Q: The target is an Hpt domain-containing protein from Cryobacterium.

Target sequence: MTREEGAHLEQAALRDLDEQLGGDSVPQQRFVGDFVALWGVRTERLERALDHAHLHDADVVLLSIRSTSRMLGAVRLEAEAALMHRAVLRGDVSVARAHLPRLCSLGTEACRDLKAHFSL

Starting nanobody: QVKLQQSGGGLVQPGGSLRLSCAASESFSYGYGMGWYRQAPGNQRELVATILDDGSTDYADSVKGRFTISRDNAKNTVYLQMNNLEPGDTAVYYCNLIIVTFSDGALSYWGQGTQVTVSS

The two are predicted to dock like this:
């Protein structure tokens, strides 16, 4: 499997994030570090929310993933999270859950790419 | 603390229209979503529509084609235009704001609720 199928970091999004944070790289590195450190916890929370059909909890977690993925330029991760989010809005838990393996794979790849980009 | 002030609602005949408004006390540039939930007597609160900071929207199947969510960023206000109302749309409608935080996920805020009654 190639990098074209995994999460791809858009550099324009990283520059936009830097501008939103005032051009100070310390807040950007912290934002990235938190994303990487919390990825496992977020996917676990999402899985539990789907397992219990707690759709508002799933909505909250998926919005967080979509927003942070977009800010970091993780375009494919955001796209997969958006598909899950639409399924949650329809109340289709089984379709949402079916996206979880790919979401986790793309998130792991995004974390790897972010670590490399920011020398973490 | 963010406050959500709702307005609109009321009594309408089947086939009629209403527009709900929800004004946030603060503006947000990134990392947020807004939406509408509703709760009929004896039922759990259900998601109706959502709009994200990138402008993307999603709807519950039961309201698709009849309801439109929109946002006026200058006024920090989200709207729900409800057309072709049916008695089954009778409920208290709640505005919801989810703000993504940098360190630990998201914060969720609720408006006070607005009654919509579609007369038989």

A: Every structure and outcome here comes from computer prediction, and none is a laboratory measurement.

Q: Is binding preserved, improved or reduced by Ser56Glu, Ser103Asn and Asp104Glu in the binder?

A: Preserved, by prediction, so the starting design stays. In CDR2, with each chain numbered sequentially, Glu56 turns a faint contact with target Arg66 into a salt bridge, but sits near the like-charged target Glu78, which may cancel the benefit. In CDR3, Asn103 gains a backbone hydrogen bond to target Asp34, while Glu104 remains peripheral.

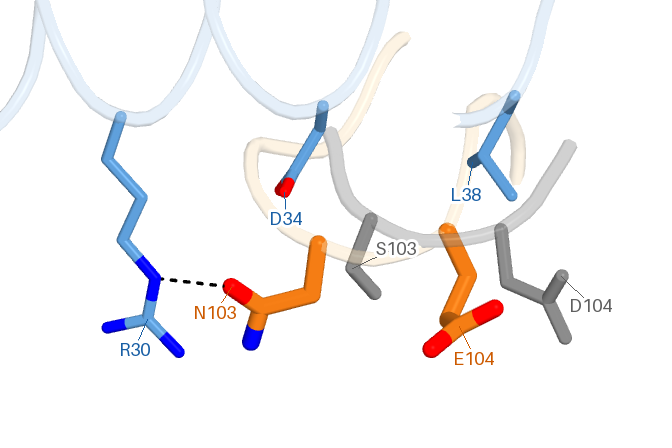
Asp104Glu and Ser103Asn near target Arg30, Asp34 and Leu38, with old side chains gray, new ones orange and target residues blue. Throughout, dashed lines are the polar contacts of just the one model drawn; the description keeps to bonds found in a majority of the models.

Q: How would you characterise the mutant with Tyr32Phe, Leu52Ser and Phe102Asp?

A: Predicted binding is impaired. Binder Phe102 lies against target Leu21, Phe31 and Met71; aspartate gives up that hydrophobic packing and brings a negative charge near target Asp34. Ser52 loses leucine's contacts with target Leu63 and Arg66, while CDR1 position 32 is marginal either way. Both packing losses plausibly contribute.

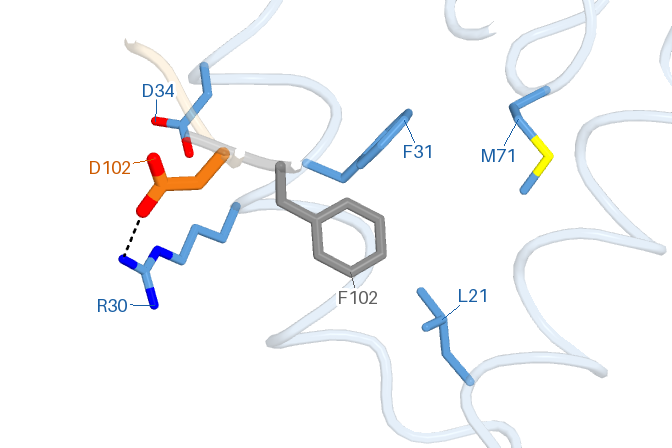
Phe102Asp beside target Leu21, Arg30, Phe31, Asp34 and Met71.

Q: Which direction does binding move with Ile98Leu, Thr101Pro and Phe102Tyr?

A: Sharply downward in the prediction, with no reliable docking. Originally, binder Ile98 in CDR3 rests on target Val60 and Leu63, and Thr101 grazes target Arg42. Leucine changes the branching, proline constrains the loop and tyrosine brings a hydroxyl to a greasy patch; any could be responsible.

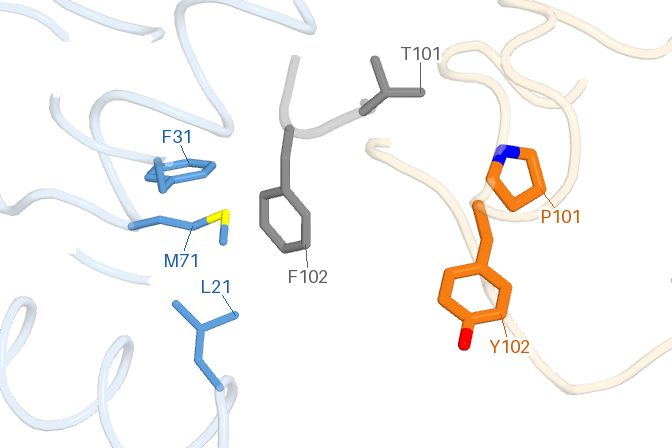
Phe102Tyr and Thr101Pro, laid onto the earlier design's pose, with target Leu21, Phe31 and Met71.

Q: Does the mutant with Asp54Glu, Asn96Thr and Phe102Met bind better or worse than the best design so far?

A: Neither; it is predicted to be about the same and is not kept. Binder Met102 holds target Phe31 but not Leu21 or Met71, suggesting that a flexible hydrophobic side chain can partly stand in. Glu54 loosens the contact with target Arg70, and Thr96 loses a slight touch on target His56.

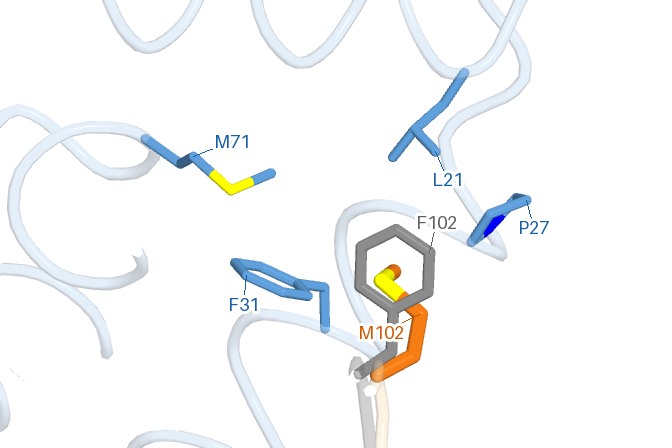
Phe102Met with target Leu21, Pro27, Phe31 and Met71.

Q: Do Tyr30Asn, Leu52Val and Gly105Asn weaken or strengthen the grip?

A: The modelled grip is essentially unchanged, so the starting design remains. Binder Asn30 keeps target Met71 but loses Gln20, and Val52 keeps target Leu63 but loses Arg66. Asn105 makes no lasting contact where glycine brushed target Arg42 and Ser64. The lost contacts appear dispensable.

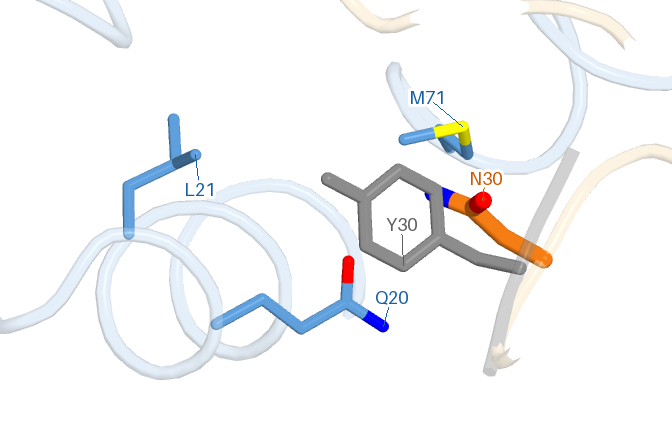
Tyr30Asn near target Gln20, Leu21 and Met71.

Q: Would Gly31Arg with Ser103Gly be a gain or a loss?

A: A predicted loss. Binder Arg31 reaches target Met71, where glycine only skimmed target Ser67, and Gly103 gains a backbone hydrogen bond to target Asp34. However, binder Tyr30 leaves Met71 and binder Thr50 leaves target Leu89. The bulky arginine may displace its neighbour, though its effect is not isolated.

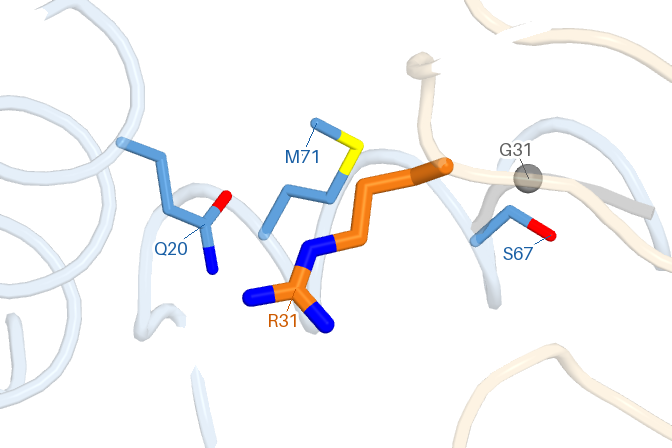
Gly31Arg with target Gln20, Ser67 and Met71.

Q: Is binding preserved, improved or reduced following Asp53Tyr and Phe102Leu?

A: Reduced, according to the prediction, and the pose is uncertain. Tyrosine cannot make binder Asp53's salt bridge to target Arg70, and leucine may fit the target's Leu21, Phe31 and Met71 patch less well. Since methionine is tolerated at 102, losing the ring alone is an incomplete explanation.

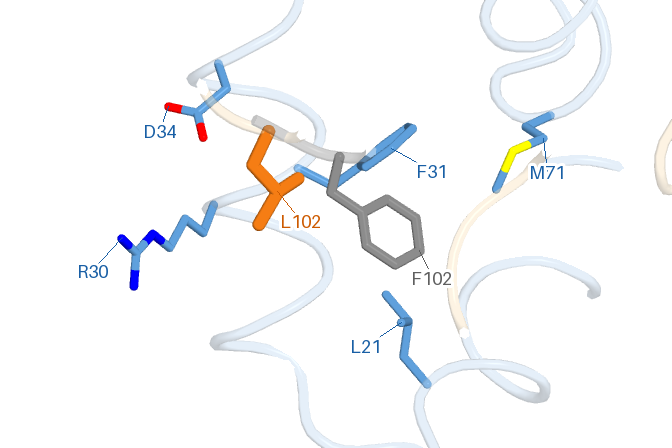
Phe102Leu beside target Leu21, Arg30, Phe31, Asp34 and Met71.

Q: What is the outcome of Asp58Tyr, Val100Ala and Gly105Asp?

A: Improved predicted binding, making this the best design so far. Binder Asp105 forms salt bridges with target Arg42 and Arg45, which neither glycine nor neutral asparagine can do. Tyr58 in CDR2 gives up a salt bridge to target Arg86 but still lies against it and Leu89. Ala100 largely withdraws from target Ser64 and Ser67.

Elsewhere, binder Leu52 reaches target Leu89, while binder Asn96 and the Asp104 backbone gain hydrogen bonds to target His56 and Arg42, respectively. Binder Tyr37 loses its hydrogen bonds to target His56 and Asp59, and Phe102 leaves target Leu21. The new charge pairing is a plausible contributor, but all three substitutions carry forward together.

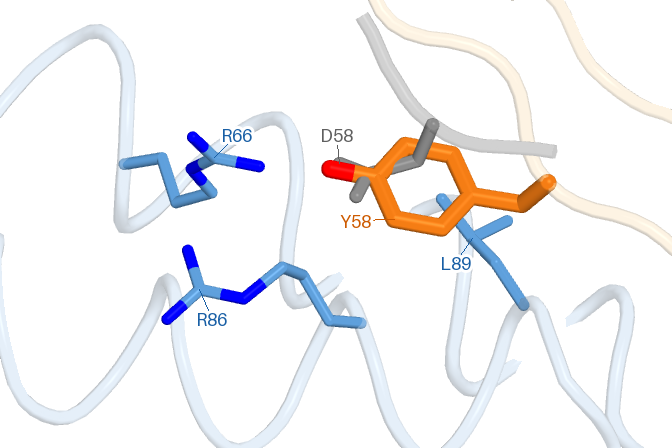
Asp58Tyr with target Arg66, Arg86 and Leu89.

Q: Which way does binding move with Tyr32Phe and Asp104Glu?

A: Nowhere; the prediction stays about flat, and neither is kept. Binder position 32 still just brushes target Leu63. Position 104 keeps its backbone hydrogen bond to target Arg42, which probably depends little on side-chain length.

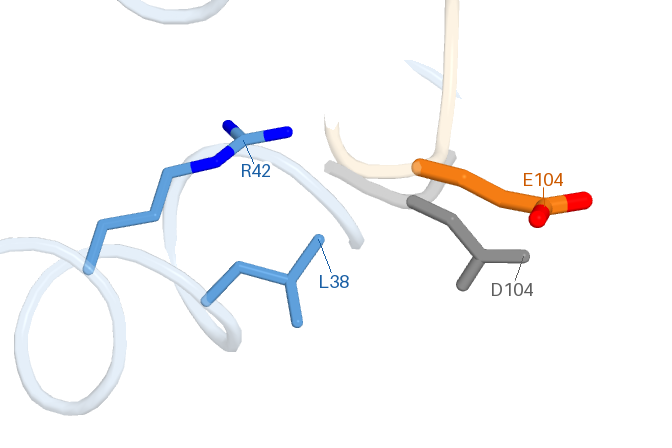
Asp104Glu near target Leu38 and Arg42.

Q: I'm considering ordering the mutant with Gly33Ser and Asp104Thr. Is it better or worse than the best design so far?

A: Better, by prediction, and both carry forward. In CDR1, glycine only grazed target Leu63, whereas Ser33 supplies a hydroxyl and hydrogen-bonds to target Asp59. Thr104 keeps the backbone bond to target Arg42, so a charge there seems unnecessary. Binder Leu47 gains target Leu55, while Tyr30 leaves target Met71 and Asn96 loses its bond to target His56. Ser33 offers the clearer explanation, though it is not tested alone.

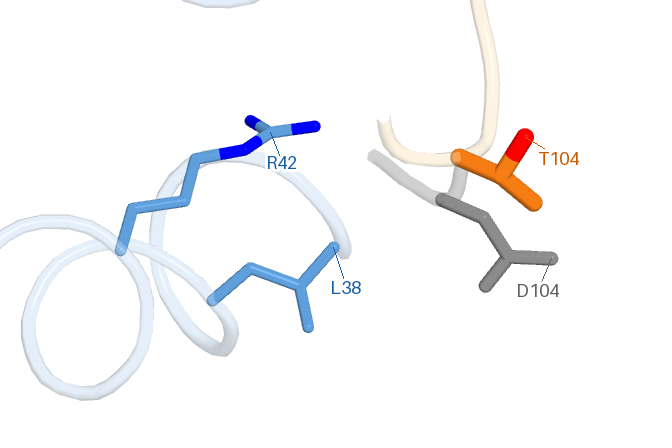
Asp104Thr near target Leu38 and Arg42.

Q: Do Tyr58Ser and Ser108Asp strengthen or weaken the grip?

A: They weaken the predicted grip greatly. Binder Ser58 keeps target Leu89 but lacks the ring that covered target Arg86. Asp108 in CDR3 hydrogen-bonds to target His56 as serine did, although its added charge may be unwelcome. Binder Leu47 also loses target Leu55, and Asp105 its salt bridge to target Arg42, suggesting a wider disturbance.

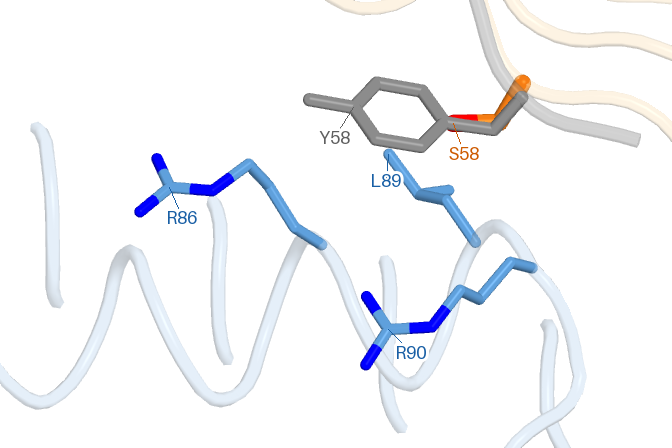
Tyr58Ser with target Arg86, Leu89 and Arg90.

Q: Would Ile98Phe, Asp105Gly and Ser108Asp be a gain or a loss?

A: A large predicted loss, with no dependable pose. Binder Ile98 fits against target Asp59, Val60 and Leu63, where a ring may be too bulky. Glycine removes the charge paired with target Arg42 and Arg45, and Asp108 again replaces the serine bonded to target His56. Their effects cannot be separated.

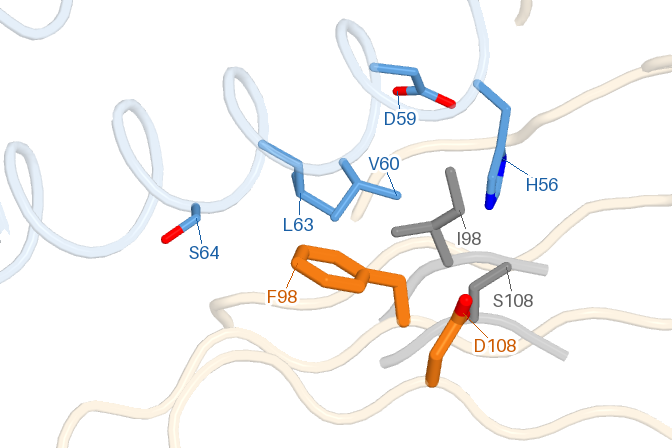
Ile98Phe and Ser108Asp with target His56, Asp59, Val60, Leu63 and Ser64.

Q: Is binding preserved, improved or reduced by Tyr30Ser, Leu52Ile and Ser103Gly?

A: Improved in the prediction; this becomes the best design so far. The contacts do not explain why. Binder Ser30 drops faint contacts with target Ser67 and Met71. Ile52 only skims target Arg66 and Leu89, where leucine rested on His85 and Leu89. Gly103 remains marginal near target Asp34, and it also appears in the poorer Gly31Arg mutant, so glycine alone is no guarantee.

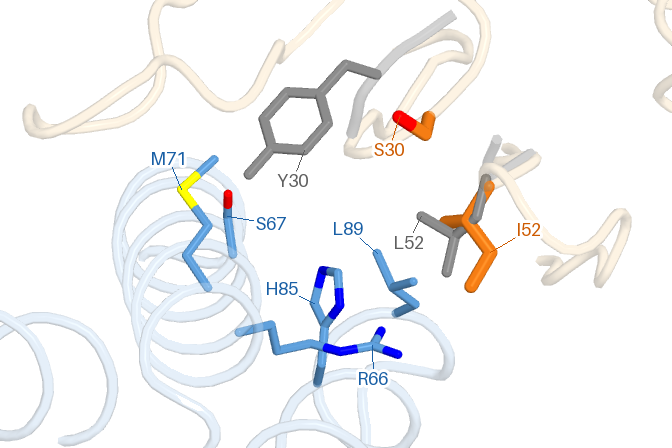
Leu52Ile and Tyr30Ser with target Arg66, Ser67, Met71, His85 and Leu89.

Q: How would you characterise Ile52Tyr with Ile98Val?

A: Predicted binding is severely impaired, and the complex has no trustworthy arrangement. Valine shortens binder Ile98, which spans target His56, Asp59, Val60 and Leu63, and may leave a gap. Tyrosine at 52 could crowd the space near target Arg66 and Leu89, where isoleucine makes only light contact.

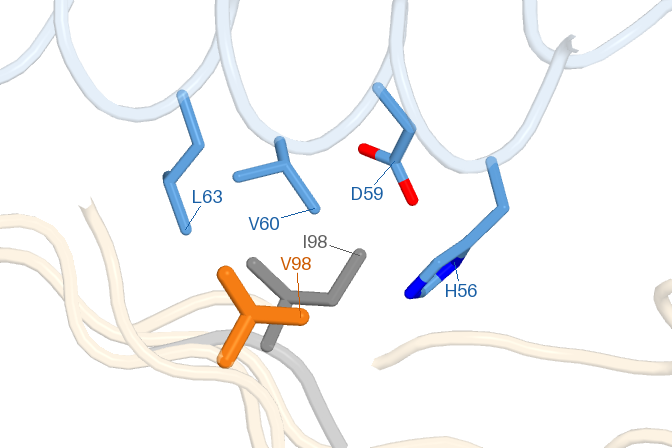
Ile98Val with target His56, Asp59, Val60 and Leu63.

Q: Which direction does binding move with Thr50Val, Ile98Arg and Ala100Phe?

A: Far downward, by prediction, again without a credible pose. Arginine puts a long, charged side chain where binder Ile98 meets target Val60 and Leu63. Phe100 adds bulk where alanine brushes target Leu63 and Ser67, and Val50 removes a hydroxyl beside target Leu89. Position 98 is a recurring suspect, though never changed alone.

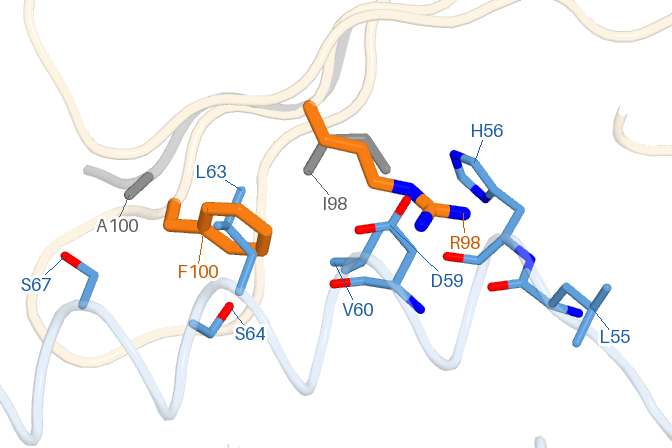
Ile98Arg and Ala100Phe, laid onto the earlier design's pose, with target residues including His56, Val60, Leu63 and Ser67.

Q: Is the mutant with Tyr58His, Phe102Tyr and Gly103Asn better or worse than the best design so far?

A: Much worse, as modelled. Binder His58 keeps target Arg86 and Leu89 but loses Arg90. Tyr102 keeps target Phe31 and Met71 but loses Leu17 and Leu21, perhaps because its hydroxyl suits them poorly. Asn103 stays peripheral, and binder Tyr37 loses a hydrogen bond to the backbone of target His56. New salt bridges from binder Asp53 and Asp54 to target Arg66 and Arg86, plus closer contact between Ile52 and target Leu89, do not compensate.

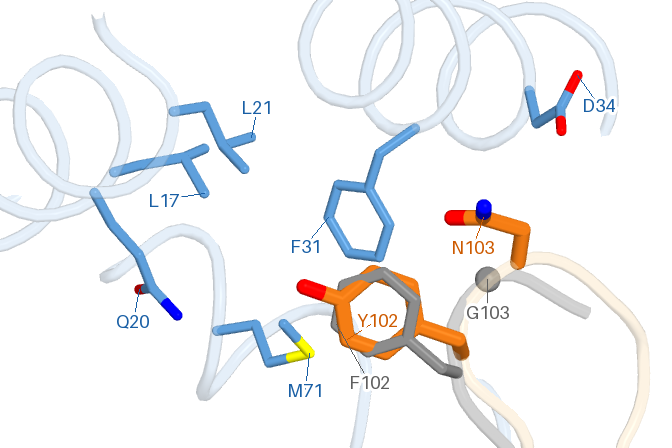
Phe102Tyr and Gly103Asn with target Leu17, Gln20, Leu21, Phe31, Asp34 and Met71.

Q: Which design is best overall?

A: The one carrying Tyr30Ser, Gly33Ser, Leu52Ile, Asp58Tyr, Val100Ala, Ser103Gly, Asp104Thr and Gly105Asp. Its predicted binding is far better than the start's, and its interface is modelled with confidence.

Final sequence: QVKLQQSGGGLVQPGGSLRLSCAASESFSSGYSMGWYRQAPGNQRELVATIIDDGSTYYADSVKGRFTISRDNAKNTVYLQMNNLEPGDTAVYYCNLIIATFGTDALSYWGQGTQVTVSS

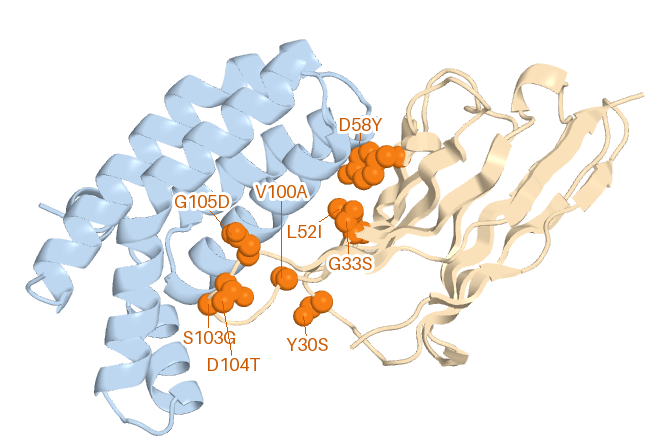
The final complex, with the target pale blue, the binder pale orange and side chains that differ from the start as orange spheres.

Q: What does this target want from a binder?

A: The predictions favor hydrophobic packing on its helices: binder Ile98 against target Val60 and Leu63, Phe102 against target Leu17, Leu21, Phe31 and Met71, and Tyr58 across target Arg86, Leu89 and Arg90. Binder Leu47 and Thr50 also cover target Leu89.

Around these, they favor an acid at binder position 105 for target Arg42 and Arg45, and a small hydrogen-bond donor at 33 for target Asp59. Binder Ser108 and framework Tyr37 and Trp110 gather around target His56, while the Ala106 backbone bonds to target Ser64. Binder positions 30, 32 and 104 look tolerant.

The predictions argue against replacing Ile98, shrinking Tyr58, putting aspartate at 108 or using a polar group at 102, where only methionine is tolerated among the replacements tried. Every mutant combines substitutions, so these preferences remain inferences.